# An antibody interface with a cyanobacterial DUF7683 domain

The target was a DUF7683 domain-containing protein from Cyanobacteriota. Its binding site spanned strands and loops, mixing acidic side chains with aromatic and aliphatic ones. The binder was an antibody Fv, numbered sequentially along each chain. All structures and binding effects described here were predicted by computation, and none was measured.

Target sequence: MITHQPLVQRVIRWYDKYGDDFIGEKVLEDVNLSHLQSLFKVESINPMYDCYLIECTEQKKYLENTFSLEIYTDLYDYFIECDAI

Starting Fv: VH: QVQLQQSGAELMKPGASVKISCKATGYTFNDYFIEWVKQRPGHGLEWIGEIYLESGYTHYNEKFKGKATFTADKSSNTAYMQLSSLTSEDSAVYYCARRDKPRRIRILYWGQGTSVTVSS VL: DIKMTQSPSSMYASLGERVTITCKASQDIRGFLNWFQQKPGKSPKTLIYRSNRLMDGVPSRFSGSGSGQDYSLTISSLEYEDMGIYYCLQLYSKPFTFGSGTKLEIK

Computed backbone of the complex, before any changes:
């Protein structure tokens, strides 16, 4: 059952809306990839190695509840990102 | 400074295949996408697809599925695009480009282009 | 697929003139738009990312603006080295798509 997928780490990162400055990040533990794919409307074969902007309330609520975050999309741009490790 | 070096111009016969290389220089290959782009006069620019070099994961524009195949050699920081069953419609300049994966979402570097000419 | 409608297709302008090129996306692309320049026989060069952010080394006479579906590139004071073809590129949704280009010539 082991695939040839690289070891990756999912991270939420947020940046100042009015500039390009990095503000903060949090490593996401125990990520359910299929749920992220559904939430960001990507195909199940897409391993989500790209970055994805948090745009809607459903995305915000899920991430806040699941990963104990407070998300302020009026102040910051939040991205789900993927780092190779 | 990172640069992308593409293989040289190709003169090909119809029905043949060609493989274009795109070598990253200036740093170790890492966590980014290589985009492939076709440029033809009168048809503008078309995105062919991309490869994530760390894993070899690919995404193709539906228009180019079956025409283009992407591979990569991580040890040499080189991405490849193979075009199969060449026709005159495949005559074009082909670019590779590095897309910045972080939130900036930008084409950071462009290759110099590879001209492919398919003779009748 | 997101269609990028770029205008004008070509233009002539004088040295020192203010030049504006526009792109309209068929849907909201959230500012995920690059502008790049291609000179004859040369590699493309990215000028602007995220609609309004200047790449390092690009002269400050270049600027980008817009949001949603409507974006522009402005050259505040045209110089000879600015001749070439300008393209927009949306990087919001795959397949990534380009504008048709604007050929800028100096009279």
């Amino acid at each position: 059952m082991i695939t040839h997928q690289p070891l990756v780490q999912r991270v939420i990162r947020w940046y100042d809306k009015y500039g390009d400055d990095f503000i903060g990040e949090k490593v996401l533990e125990d990520v359910n990839l299929s749920h992220l794919q559904s939430l960001f409307k990507v195909e199940s074969i897409n391993p989500m190695y790209d970055c994805y902007l948090i745009e809607c309330t459903e995305q915000k609520k899920y991430l806040e509840n699941t990963f104990s975050l407070e998300i302020y999309t009026d102040l910051y741009d939040y991205f789900i990102e993927c780092d190779a490790i | 400074q990172v640069q992308l070096q593409q293989s040289g111009a190709e003169l090909m016969k119809p029905g043949a295949s060609v493989k274009i290389s795109c070598k990253a220089t200036g740093y170790t290959f890492n966590d980014y996408f290589i985009e492939w782009v076709k440029q033809r006069p009168g048809h503008g620019l078309e995105w062919i697809g991309e490869i994530y070099l760390e894993s070899g994961y690919t995404h193709y524009n539906e228009k180019f599925k079956g025409k283009a195949t992407f591979t990569a050699d991580k040890s040499s920081n080189t991405a490849y695009m193979q075009l199969s069953s060449l026709t005159s419609e495949d005559s074009a300049v082909y670019y590779c480009a590095r897309r910045d994966k972080p939130r900036r979402i930008r084409i950071l570097y462009w290759g110099q282009g590879t001209s492919v000419t398919v003779s009748s | 697929d997101i269609k990028m409608t770029q205008s004008p297709s070509s233009m002539y302008a004088s040295l020192g003139e203010r030049v504006t090129i526009t792109c309209k996306a068929s849907q909201d692309i959230r500012g995920f738009l690059n502008w790049f320049q291609q000179k004859p026989g040369k590699s493309p060069k990215t000028l602007i990312y995220r609609s309004n952010r200047l790449m390092d080394g690009v002269p400050s006479r270049f600027s980008g603006s817009g949001s949603g579906q409507d974006y522009s590139l402005t050259i505040s004071s045209l110089e000879y080295e600015d001749m070439g073809i300008y393209y927009c590129l949306q990087l919001y949704s795959k397949p990534f798509t380009f504008g048709s280009g604007t050929k800028l010539e100096i009279k």

Each step mutated the baseline, the best design up to that point, and was compared with it.

## Contacts with the acidic residues

In the first step, heavy-chain R99H with light-chain R50T ranked worse. The arginines had formed salt bridges with target D50 and D77, respectively, and the variant could not be placed reliably. Lost charge pairing was a likely cause, though the mutations were not separated.

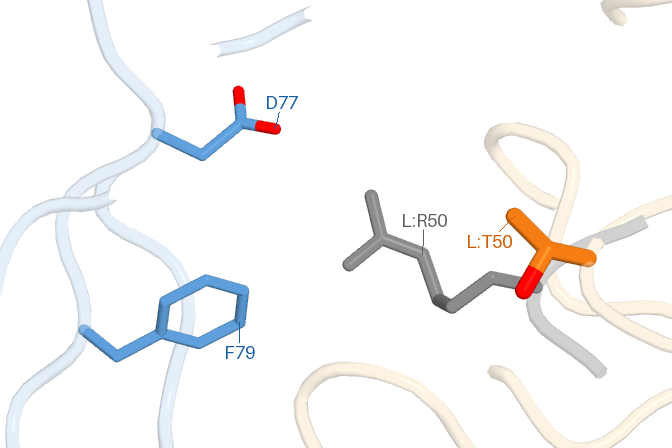
Light-chain R50T is shown near target D77 and F79, with the old side chain gray, the new one orange and target residues blue. Dashes in these pictures mark polar contacts in a single prediction; the description keeps to bonds found in a majority of the models.

Light-chain Y92F left predicted affinity essentially unchanged, and the baseline was kept. The tyrosine had rested against target E55 and hydrogen-bonded to it, whereas phenylalanine only grazed it in a shifted pose. The hydroxyl therefore seemed dispensable.

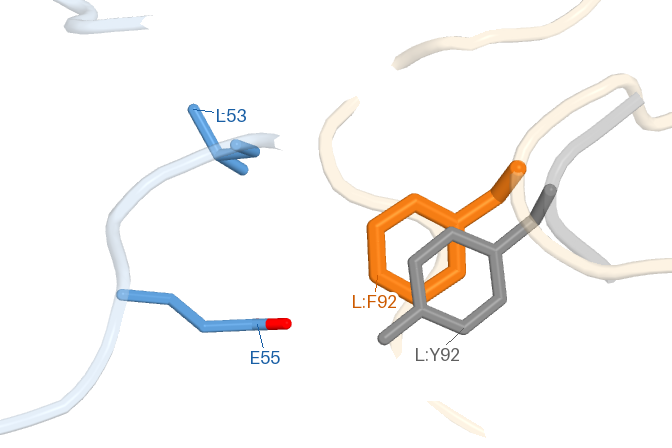
Light-chain Y92F is shown with target L53 and E55.

The calculation disfavored heavy-chain I107K with light-chain R30K. I107, in CDR-H3, had made no consistent target contact, while R30 had paired with target E55. Both lysines could carry a positive charge, but without a dependable pose neither could be singled out.

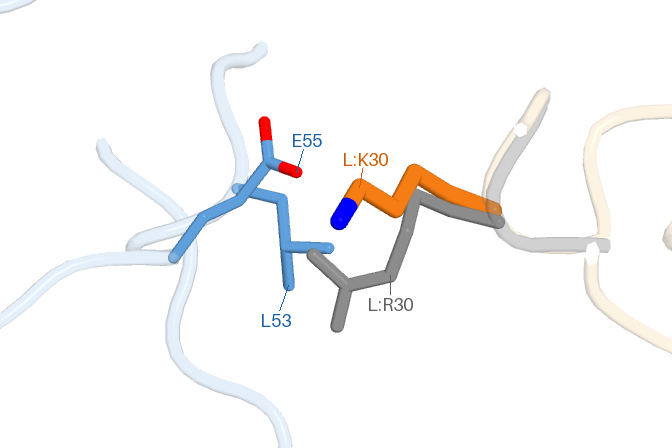
Light-chain R30K, overlaid on the earlier pose, is shown with target L53 and E55.

With light-chain Y92V, the modelled interaction got weaker. Valine lacked both the hydroxyl and the ring that had met target E55, and its placement was uncertain. Since phenylalanine had been tolerated, the ring was probably the more important loss.

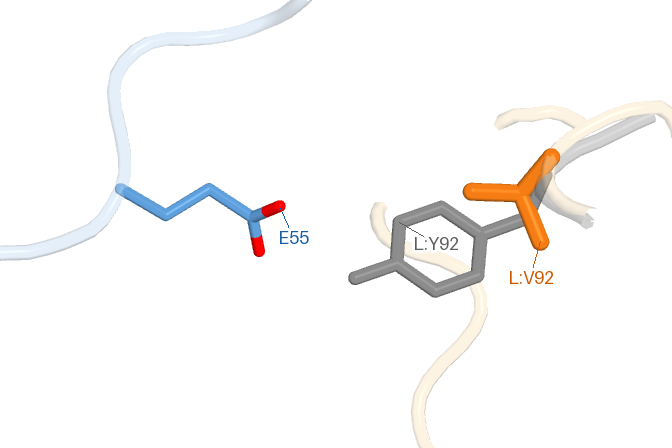
Light-chain Y92V, overlaid on the earlier pose, is shown with target E55.

Heavy-chain Y52I with light-chain Y92R/K94R also ranked worse. The original residues had contacted target Y49, E55 and D50, respectively. Arginines might seem suited to those carboxylates, but the variant also gave up aromatic rings, and no reliable arrangement emerged to explain the result.

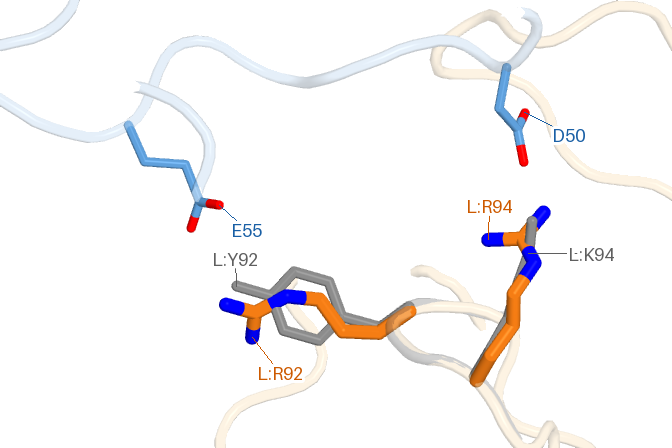
Light-chain Y92R/K94R, overlaid on the earlier pose, is shown with target D50 and E55.

## CDR-H3 near target D50 and C51

The modelled interface improved with heavy-chain P102G, which became the baseline. Proline and glycine alike only brushed target C51, and heavy-chain E54 lost its contact with target A84. The contacts thus did not explain the gain, which may have come from greater backbone freedom.

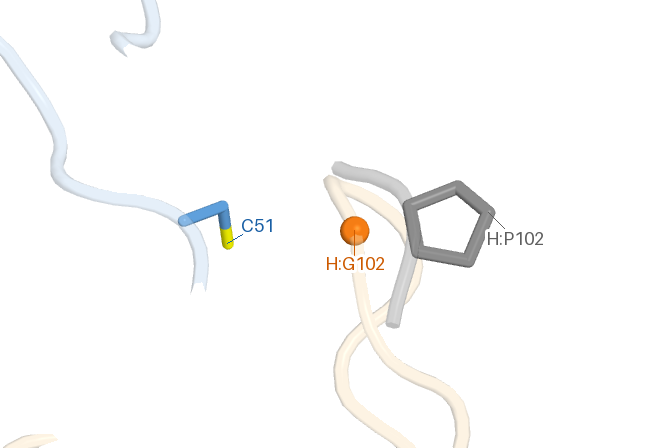
Heavy-chain P102G is shown with target C51.

Predicted affinity decreased sharply with heavy-chain R99S. Short, neutral serine could not reproduce the salt bridge to target D50, and the model found no convincing pose. Made alone, this mutation pointed to R99 as an anchor.

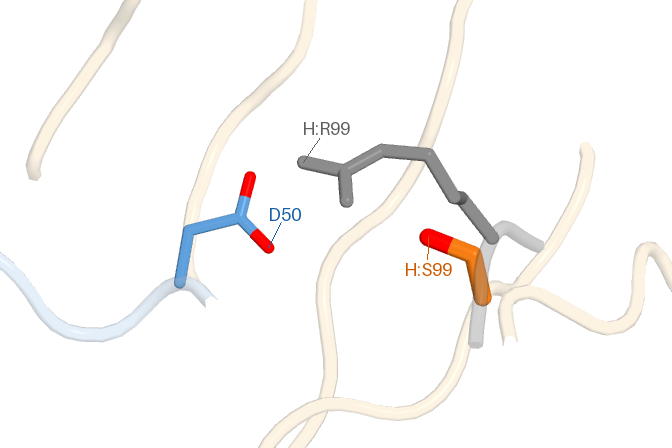
Heavy-chain R99S is shown with target D50.

## CDR-H2 and the surface around target V8

Heavy-chain E54F was favored by the calculation and carried forward. Glutamate had lain against target P6, while phenylalanine also reached V8 and A84, a nonpolar patch that plausibly suited a ring better than a charge. Heavy-chain D31 gained packing and a backbone hydrogen bond with target A84, although it also approached the like-charged target D83.

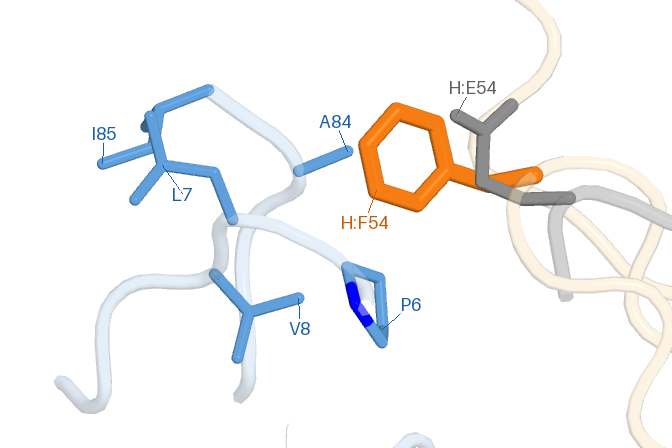
Heavy-chain E54F is shown with target P6, L7, V8, A84 and I85.

Heavy-chain F29R/S55R with light-chain Y92N ranked far worse. In the baseline, S55 had touched target P6 and Y49, while F29 and Y92 had only skimmed target A84 and E55. The variant's pose was unreliable. Charge beside a nonpolar surface, or the loss of aromatic rings, could have been responsible.

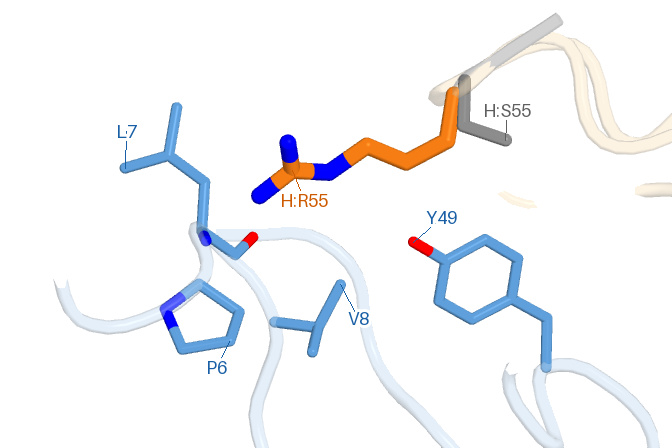
Heavy-chain S55R is shown with target P6, L7, V8 and Y49.

Predicted affinity increased with heavy-chain S55L/K101P/I105Q, and all were retained. Leucine kept serine's contacts with target P6 and Y49 and added A84, consistent with a preference for nonpolar bulk. P101 traded lysine's hydrogen bonds to the backbone of target Y49 and C82 for packing against C51, a contact that position 105 gave up. Elsewhere, light-chain Y49 regained a hydrogen bond to target D20, while heavy-chain D31 left target A84 and F54 left target P6. No single mutation could be credited.

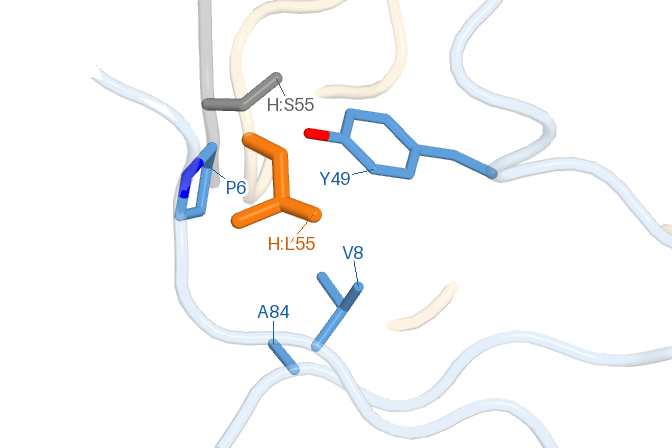
Heavy-chain S55L is shown with target P6, V8, Y49 and A84.

## Light-chain loops and heavy-chain aromatics

The modelled interface deteriorated with light-chain K94R, in CDR-L3. Arginine preserved the salt bridge to target D50, but the pose moved: heavy-chain F33 left D50 and heavy-chain F54 left target A84. New contacts from heavy-chain Y57 and R104 apparently did not compensate, suggesting that side-chain shape mattered as well as charge.

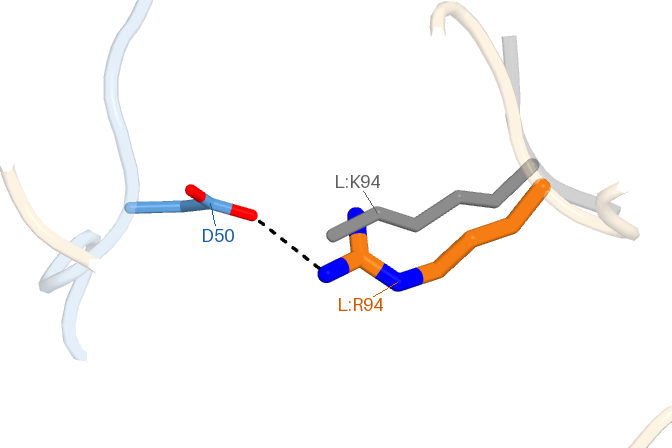
Light-chain K94R is shown with target D50.

Heavy-chain F33Y/R104G with light-chain R30K was strongly disfavored by the calculation. Y33 still met target D50, while glycine lost R104's marginal contact with target D20. In a shifted pose, K30 paired with target D77 instead of E55, touched F79 and lay near the like-charged K17. Contacts with target C51 and L53 and a hydrogen bond to D20 were lost elsewhere, so the penalty may have reflected the whole rearrangement.

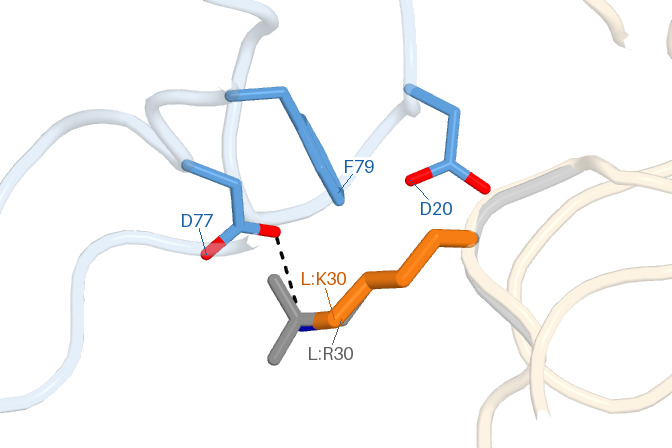
Light-chain R30K is shown with target D20, D77 and F79, with the old binder overlaid on the new pose.

With heavy-chain Y52W and light-chain R30S, the modelled interaction got stronger, and the pair entered the baseline. Tyrosine had contacted target Y49, whereas the larger tryptophan also covered V8 and A84, and heavy-chain L55 moved from target P6 to L7. Serine replaced the salt bridge to target E55 with a hydrogen bond. Broader nonpolar packing was a plausible explanation, but neither mutation was tested alone.

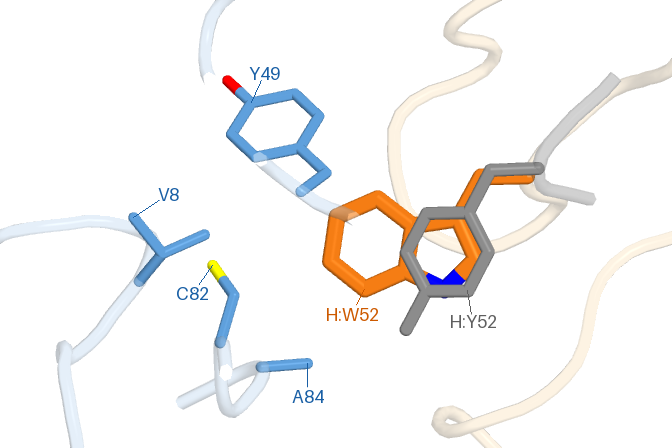
Heavy-chain Y52W is shown with target V8, Y49, C82 and A84.

## The CDR-H3 backbone

Heavy-chain G102S ranked worse. Glycine had lightly touched target C51 and F79, but serine made no lasting contact. Heavy-chain P101 lost target C51, and heavy-chain R103 exchanged packing against target Y15 for hydrogen bonds to the backbone of target Y49 and C82, suggesting a rearranged loop.

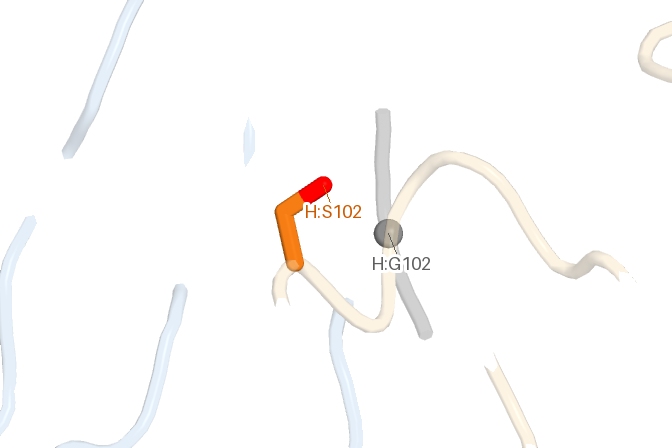
Heavy-chain G102S is shown with the old binder overlaid on the new pose and no target residue close enough to draw.

Heavy-chain G102V likewise decreased predicted affinity. Valine lost glycine's light contacts, and R103 again left target Y15, although heavy-chain R106 gained a hydrogen bond to the backbone of target C51. Glycine had now outranked proline, serine and valine, perhaps because the loop needed a conformation most accessible without a side chain.

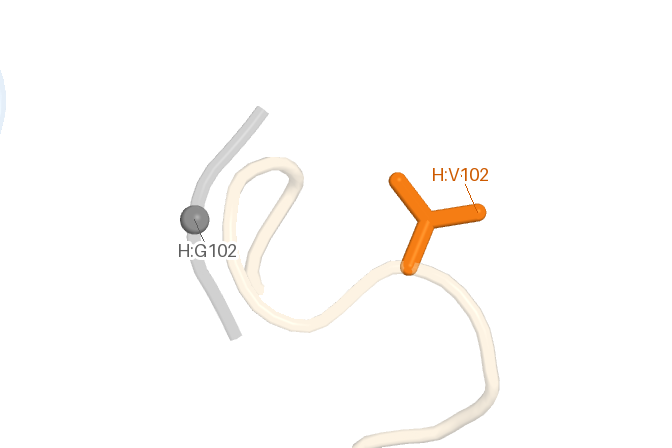
Heavy-chain G102V is shown with the old binder overlaid on the new pose and no target residue near enough to appear.

## The resulting interface

The best design carried heavy-chain Y52W/E54F/S55L/K101P/P102G/I105Q and light-chain R30S. It ranked far better than the starting Fv, and its interface was predicted with confidence.

Final Fv: VH: QVQLQQSGAELMKPGASVKISCKATGYTFNDYFIEWVKQRPGHGLEWIGEIWLFLGYTHYNEKFKGKATFTADKSSNTAYMQLSSLTSEDSAVYYCARRDPGRRQRILYWGQGTSVTVSS VL: DIKMTQSPSSMYASLGERVTITCKASQDISGFLNWFQQKPGKSPKTLIYRSNRLMDGVPSRFSGSGSGQDYSLTISSLEYEDMGIYYCLQLYSKPFTFGSGTKLEIK

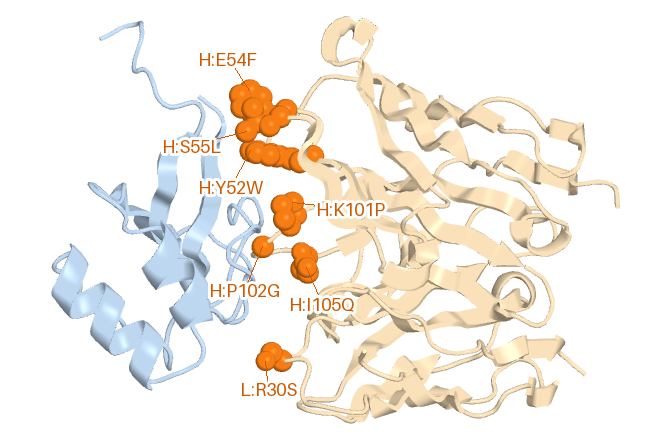
The final complex is shown with the target pale blue, the binder pale orange and side chains that differ from the start as orange spheres.

The predictions favored positive charge facing the target's aspartates. Target D50 paired with heavy-chain R99 and light-chain K94, the positions with the clearest evidence. Target D77 paired with light-chain R50, and target D20 with heavy-chain R104 and light-chain R53. Hydrogen bonds from light-chain S30 and Y92 sufficed at target E55.

The calculations also favored large hydrophobic side chains at heavy-chain 52, 54 and 55, over target L7, V8, Y49 and A84, although only E54F was tested alone. They preferred glycine at heavy-chain 102 and an aromatic ring at light-chain 92. The changes to avoid, by the same predictions, were shortening heavy-chain R99, replacing light-chain K94 with arginine, removing the ring at light-chain 92 and adding a side chain at heavy-chain 102.